# Nanobody substitutions against ribosomal protein bS6

The target was small ribosomal subunit protein bS6 from Spirochaetota.

Target sequence: MRTYEFVSIFNTKEDNYAVGLKAVKELLQKHGVEISSEEDMSDRQLAYPVKKEERGHYHLFVIKAAPESLVKIDEDLKLTPSVLKYLFVKQEK

Starting nanobody, numbered sequentially along the chain: QLQLVESGGGLVQAGGSMRLSCAASRNIDDEEVGWHRQAPGKQRELVAKIYDGKTTYADSVKGRFTISRDNTKNTVYLQMNSLKVEDTAVYYCAAFIFDKPKRYWGQGTQVTVSS

Folding the sequences together gives this model.
Amino acid sequence: MRTYEFVSIFNTKEDNYAVGLKAVKELLQKHGVEISSEEDMSDRQLAYPVKKEERGHYHLFVIKAAPESLVKIDEDLKLTPSVLKYLFVKQEK
Amino acid sequence: QLQLVESGGGLVQAGGSMRLSCAASRNIDDEEVGWHRQAPGKQRELVAKIYDGKTTYADSVKGRFTISRDNTKNTVYLQMNSLKVEDTAVYYCAAFIFDKPKRYWGQGTQVTVSS
């Protein structure tokens, strides 16, 4: 089990943030990931368009997960419509 | 890369005040910046943050702590008043750089509140 910072960036239109956030939490739980904390990082203009969207709503998780679980989560995230972009960063501390 | 350096920590009596500073190695005006703390054996917790002129505080510090920034110095401050023994922790400066995206951390400064 290792600790990661996990950033998800959601489509800002309609209820995509709420729907997407719920979907992301469900797929994390499906793969046995412990969510240590989460934080709404607000919406912001993107430096470049992603999936034709010019804004994204950022959400930051601190998670504990087995490294092999991240492969499966990555696959599921690619199929999650409300998620524009995401990144995992291993936390060494 | 971004470097954050905290200063101003130390020993203070309960009821006292202290101001922490966090100097950034480059401009962070458009980023989310804040302070977190970690007491021994506990998880790191948000204390205060500021983004786009909006501030957020943990319930345990509301009315006692104030976050501010001086963009001319790339510096973020935490003014801590009416300190309690339970405020004892290592205090970390953090900045979330949206375009990465990534949160960067300072090395921390110890704050010890004695009764």
């Amino acid at each position: 089990m290792r600790t990661y910072e996990f950033v998800s960036i959601f489509n800002t239109k309609e209820d995509n943030y709420a729907v997407g956030l719920k979907a992301v939490k469900e797929l994390l739980q499906k793969h046995g990931v412990e969510i240590s904390s989460e934080e709404d990082m607000s919406d912001r203009q993107l430096a470049y368009p992603v999936k034709k969207e010019e804004r994204g709503h950022y959400h930051l998780f601190v998670i504990k997960a087995a490294p092999e679980s991240l492969v499966k989560i990555d696959e599921d995230l690619k199929l999650t419509p409300s998620v524009l972009k995401y990144l995992f960063v291993k936390q060494e501390k | 890369q971004l470097q954050l350096v905290e200063s101003g920590g130390g020993l203070v009596q309960a009821g006292g005040s202290m101001r922490l500073s966090c100097a950034a190695s480059r401009n962070i005006d458009d980023e989310e910046v804040g302070w977190h703390r970690q007491a021994p054996g506990k998880q790191r917790e948000l204390v205060a943050k500021i983004y786009d002129g909006k501030t957020t505080y943990a319930d345990s510090v509301k009315g006692r702590f104030t976050i501010s920034r001086d963009n001319t110095k790339n510096t973020v401050y935490l003014q801590m008043n009416s300190l309690k023994v339970e405020d004892t922790a290592v205090y970390y400066c953090a900045a979330f750089i949206f375009d990465k995206p990534k949160r960067y951390w300072g090395q921390g400064t110890q704050v010890t509140v004695s009764s």

All structures and binding outcomes here came from computation, and none was measured.

## Step 1: Phe96→Met

Against the starting sequence, Phe96→Met was predicted to bind far worse. In CDR3, the Phe96 ring had rested against target Val7, Met41 and Tyr58, a hydrophobic patch on the β-strands. With methionine, the nanobody could not be placed reliably, suggesting that a flexible chain was a poor substitute for a flat ring. The starting design remained the parent sequence.

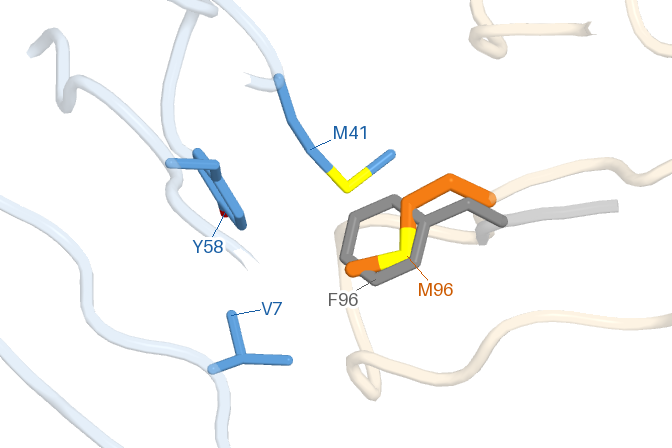
Phe96→Met beside target Val7, Met41 and Tyr58, with the old side chain gray, the new one orange and target residues blue. Dashes in these pictures mark polar contacts in a single prediction; the text follows the consensus of the predictions, so the two can differ.

## Step 2: Tyr51→Phe

The Tyr51→Phe variant seemed, in the prediction, to bind about as strongly as the parent sequence. Either ring at this CDR2 position lay against target Ser42, so the hydroxyl apparently mattered little. Binder Arg103 gained a salt bridge to target Glu5 without evident benefit, and Tyr51 stayed.

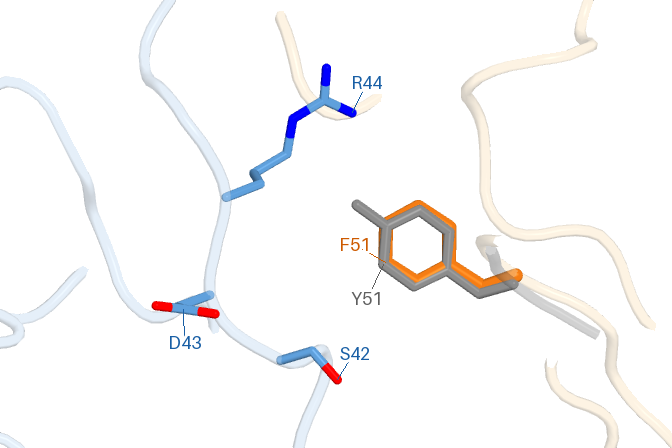
Tyr51→Phe with target Ser42, Asp43 and Arg44.

## Step 3: Asp30→Gln + Lys49→His

Built from the parent sequence, Asp30→Gln + Lys49→His was by far the weaker predicted binder. Asp30 in CDR1 had made a backbone hydrogen bond with target Arg44, while Lys49 in CDR2 had formed a salt bridge with target Glu39 and a hydrogen bond to the target's Asp40 backbone. The variant gave no dependable complex and was dropped. A shorter, mostly neutral histidine would struggle to replace lysine at this acidic spot, although either substitution could have been responsible.

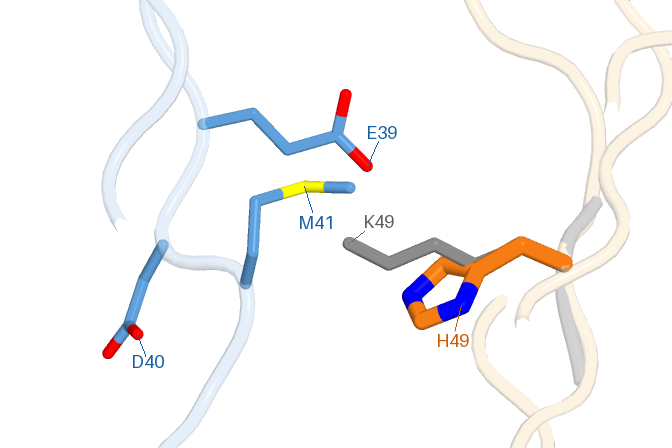
Lys49→His, overlaid on the parent's pose, with target Glu39, Asp40 and Met41.

## Step 4: Phe98→Tyr

Phe98→Tyr amounted to a large upgrade in predicted binding. The CDR3 ring still lay against target Arg44 and Tyr58, but a backbone hydrogen bond with Tyr58 gave way to a hydrogen bond to the target's Met41 backbone. The added hydroxyl probably anchored a ring that already fitted. Binder Arg103 also paired with target Glu5, though that had not helped in step 2. This variant became the parent sequence.

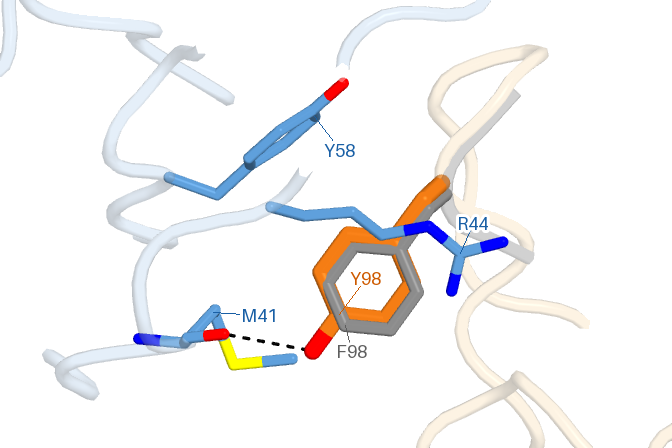
Phe98→Tyr with target Met41, Arg44 and Tyr58.

## Step 5: Tyr51→Glu

With Tyr51→Glu, computed binding held steady. The glutamate exchanged packing against target Ser42 for a salt bridge to target Arg44, and binder Tyr98 settled against target Met41. However, Arg44 lost its backbone hydrogen bond with binder Asp30 and its salt bridge with binder Glu31, so the gains and losses may have cancelled. The substitution was not kept.

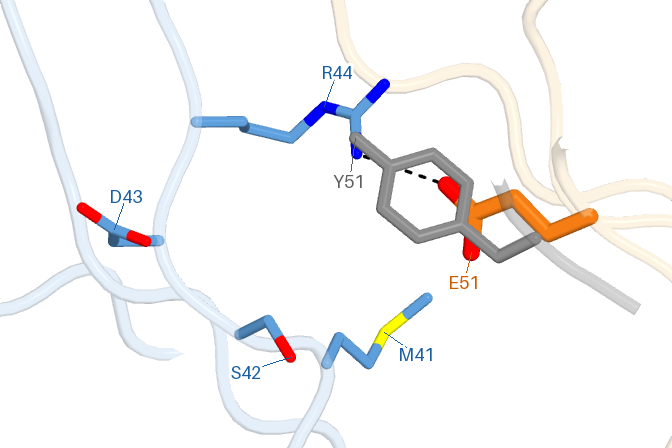
Tyr51→Glu with target Met41, Ser42, Asp43 and Arg44.

## Step 6: Tyr98→Arg + Arg103→Gly

Tyr98→Arg + Arg103→Gly was expected to lower affinity sharply. It removed the Tyr98 ring and hydroxyl, along with the CDR3 arginine that had bridged to target Glu5 and Glu39 and leaned on target Leu60. No reliable arrangement emerged. A positive charge near target Arg44 may have added repulsion, but the two substitutions' effects could not be separated. Both were discarded.

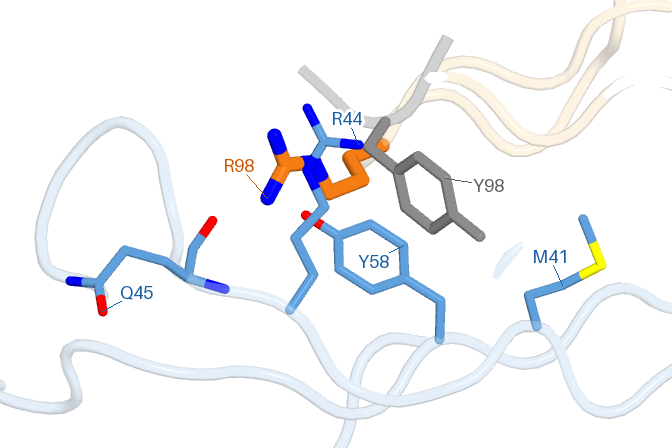
Tyr98→Arg, overlaid on the parent's pose, with target Met41, Arg44, Gln45 and Tyr58.

## Step 7: Asp30→Tyr + Tyr51→Trp

Compared with the parent sequence, Asp30→Tyr + Tyr51→Trp came out far worse in predicted binding. Binder Tyr30 preserved the backbone hydrogen bond with target Arg44, while Trp51 only grazed target Ser42, where tyrosine had packed. These modest differences did not explain so large a loss, and neither substitution was carried forward from this step.

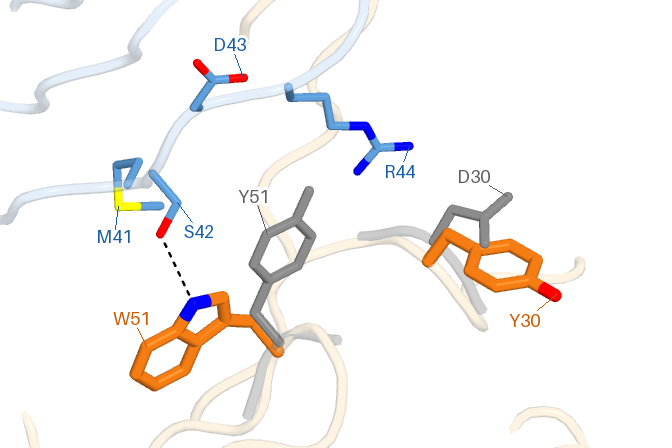
Asp30→Tyr + Tyr51→Trp with target Met41, Ser42, Asp43 and Arg44.

## Step 8: Asp99→Asn

As modelled, the Asp99→Asn variant appeared to bind about as well as the parent sequence. Both side chains at this CDR3 position merely brushed Ala47 in a target loop, so the negative charge seemed dispensable. Asp99 was retained.

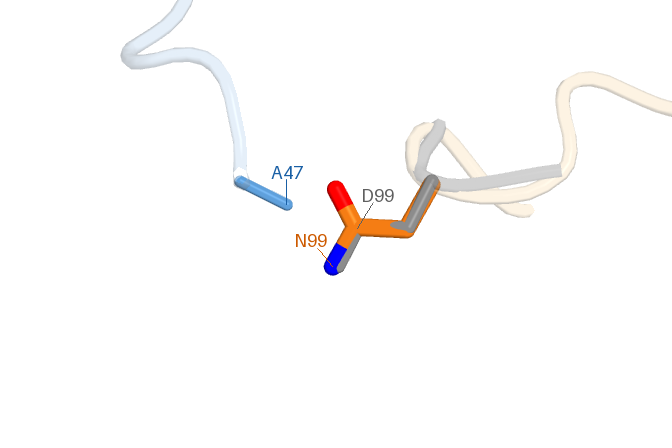
Asp99→Asn beside target Ala47.

## Step 9: Phe96→Asn

Made from the parent sequence, the Phe96→Asn variant was a much weaker predicted binder. It lacked the ring that had covered target Val7, Met41 and Tyr58, and its position on the target was uncertain. A small polar amide presumably suited that hydrophobic surface poorly. Phe96 stayed.

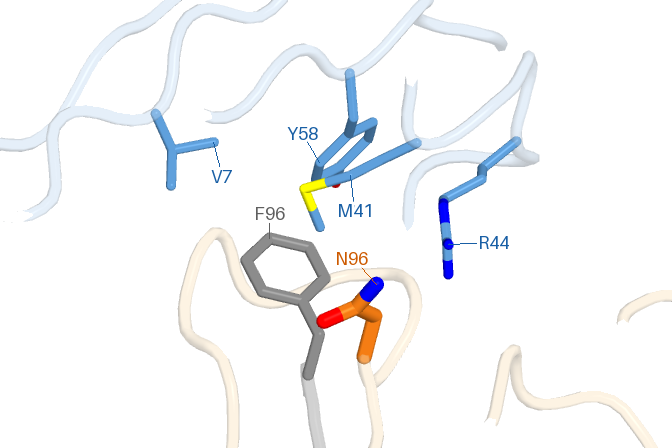
Phe96→Asn with target Val7, Met41, Arg44 and Tyr58.

## Step 10: Glu31→Tyr + Asp99→Met

Glu31→Tyr + Asp99→Met was a severe downgrade to modelled binding. Glu31 in CDR1 had formed a salt bridge with target Arg44, whereas binder Asp99 had scarcely reached target Ala47. Losing the bridge was a plausible cause, but without a trustworthy structure or separate variants, the methionine could not be excluded. The parent sequence stood.

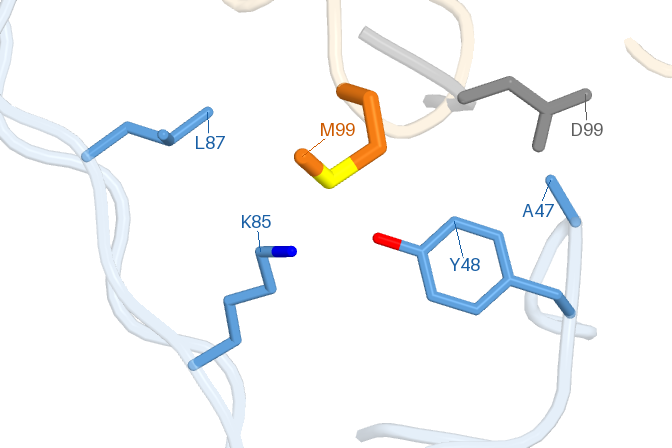
Asp99→Met with target Ala47, Tyr48, Lys85 and Leu87.

## Step 11: Pro101→Met

With Pro101→Met, predicted binding improved over the parent sequence. The CDR3 proline had touched target Val7 and Tyr58. Methionine gave up Tyr58, kept Val7 and extended to target Ile9, Lys85, Tyr86 and Leu87, so its length probably let it bury more nonpolar surface. Binder Phe96 also gained contact with target Leu60, and binder Tyr98 with target Met41. This became the parent sequence.

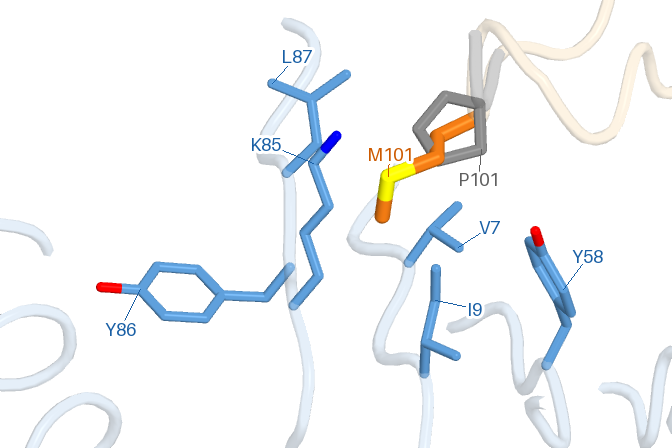
Pro101→Met with target Val7, Ile9, Tyr58, Lys85, Tyr86 and Leu87.

## Step 12: Glu32→Trp + Tyr51→Trp

Glu32→Trp + Tyr51→Trp was expected to raise affinity. Glu32 in CDR1 had lain on target Met41, with its negative charge close to that of target Glu39. Trp32 packed against both and hydrogen-bonded to the target's Ser42 and Asp40 backbone, while binder Trp51 simply maintained contact with Ser42.

Nearby, binder His36 met target Glu39, binder Asp52 formed a salt bridge with target Arg55, and binder Lys49 lost its bridge to Glu39 but gained a hydrogen bond to target Ser42. Binder Tyr98 and Met101 lost their packing on target Met41 and Lys85, respectively. Relieved repulsion and broader packing at position 32 offered a plausible explanation, but the gain belonged to the pair. Both entered the parent sequence.

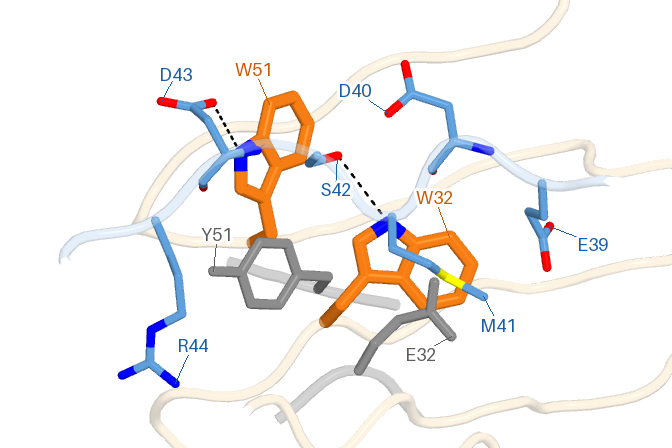
Glu32→Trp + Tyr51→Trp along target residues Glu39 to Arg44.

## Step 13: Phe96→Ile

Set against the parent sequence, Phe96→Ile was computed to bind far worse. The ring had spanned target Val7, Met41, Tyr58 and Leu60, and isoleucine yielded no convincing complex. As with methionine, hydrophobicity alone seemed insufficient, and the variant was set aside.

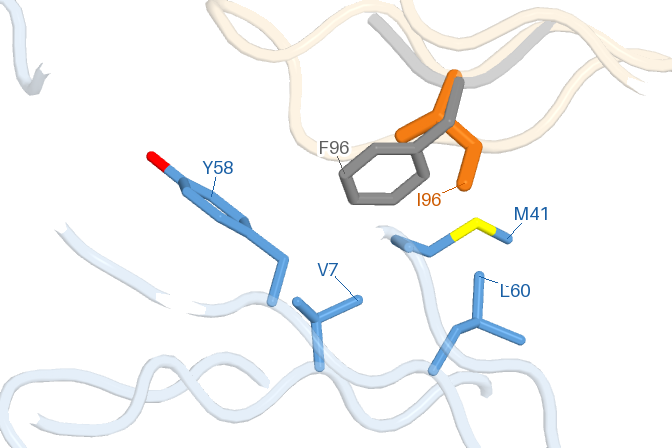
Phe96→Ile, overlaid on the parent's pose, with target Val7, Met41, Tyr58 and Leu60.

## Step 14: Phe96→Gly

The Phe96→Gly variant appeared, by prediction, to bind much less strongly than the parent sequence. Glycine left no side chain to cover the same hydrophobic patch and may also have loosened CDR3. The nanobody could not be positioned with confidence, and Phe96 was kept.

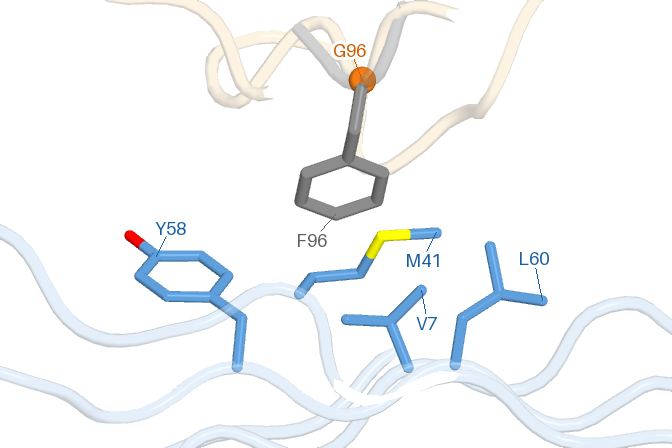
Phe96→Gly, overlaid on the parent's pose, with target Val7, Met41, Tyr58 and Leu60.

## Step 15: Trp32→Ile

Derived from the parent sequence, Trp32→Ile was the weaker predicted binder. Isoleucine still touched target Met41 but lost the packing on target Glu39 and the hydrogen bonds to target Asp40 and Ser42. Binder His36 also left Glu39. Salt bridges returned from binder Lys49 and Arg103 to target Glu39 and Glu5, respectively, but evidently did not compensate. Since isoleucine is also neutral, tryptophan probably did more than remove a charge, and it stayed.

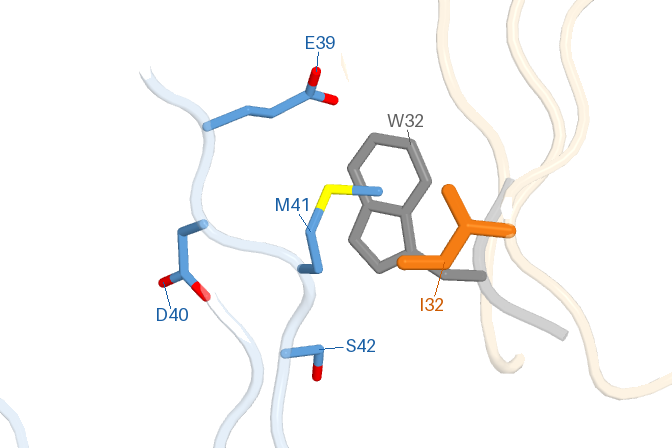
Trp32→Ile with target Glu39, Asp40, Met41 and Ser42.

## Step 16: Phe96→Trp

Phe96→Trp represented a large downgrade in predicted binding. The indole still covered target Val7, Met41, Tyr58 and Leu60 and added a hydrogen bond to target Glu5, but the nanobody shifted. Target Glu39 lost binder His36 while gaining interactions with binder Trp32 and Lys49, and that lysine released target Ser42. The larger ring perhaps fitted only by displacing the surrounding interface. It was not adopted.

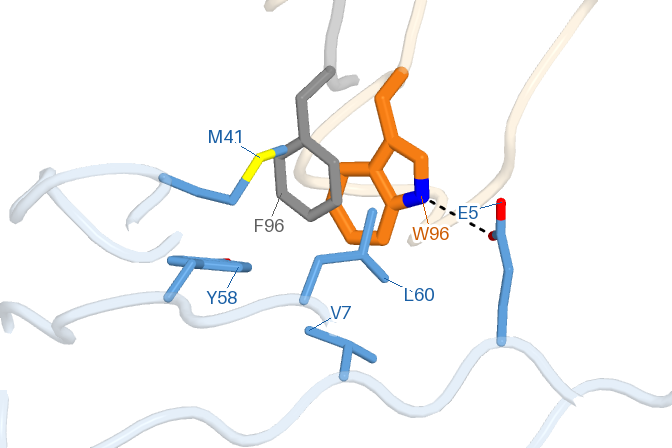
Phe96→Trp with target Glu5, Val7, Met41, Tyr58 and Leu60.

## The best design and what the target favored

The best design came from step 12 and carried Glu32→Trp + Tyr51→Trp + Phe98→Tyr + Pro101→Met. It was predicted to bind far better than the start, with a confidently modelled interface.

Final sequence: QLQLVESGGGLVQAGGSMRLSCAASRNIDDEWVGWHRQAPGKQRELVAKIWDGKTTYADSVKGRFTISRDNTKNTVYLQMNSLKVEDTAVYYCAAFIYDKMKRYWGQGTQVTVSS

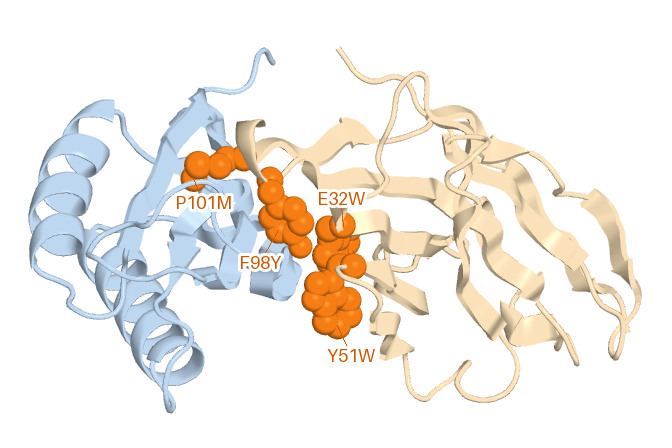
The final complex, with the target pale blue, the binder pale orange and side chains that differ from the start as orange spheres.

The predictions favored a binder that covered the target's hydrophobic strand surface with CDR3. That meant phenylalanine at 96 over target Val7, Met41, Tyr58 and Leu60, tyrosine at 98 to combine ring packing with a hydrogen bond to the target backbone, and a long nonpolar methionine at 101 reaching target Ile9, Tyr86 and Leu87. Beside target Glu39 to Ser42, they favored tryptophan at binder position 32, neutral and able both to pack and to hydrogen-bond.

Binder positions 51 and 99 tolerated the single substitutions tried. Binder Glu31, Lys49 and Arg103 seemed worth keeping for their complementary charges, although each was changed only as part of a pair, as was Asp30. The predictions argued against a smaller aliphatic residue at 32, probably against an acid there, and most clearly against replacing Phe96, where smaller, polar, aliphatic and larger aromatic residues all fared far worse.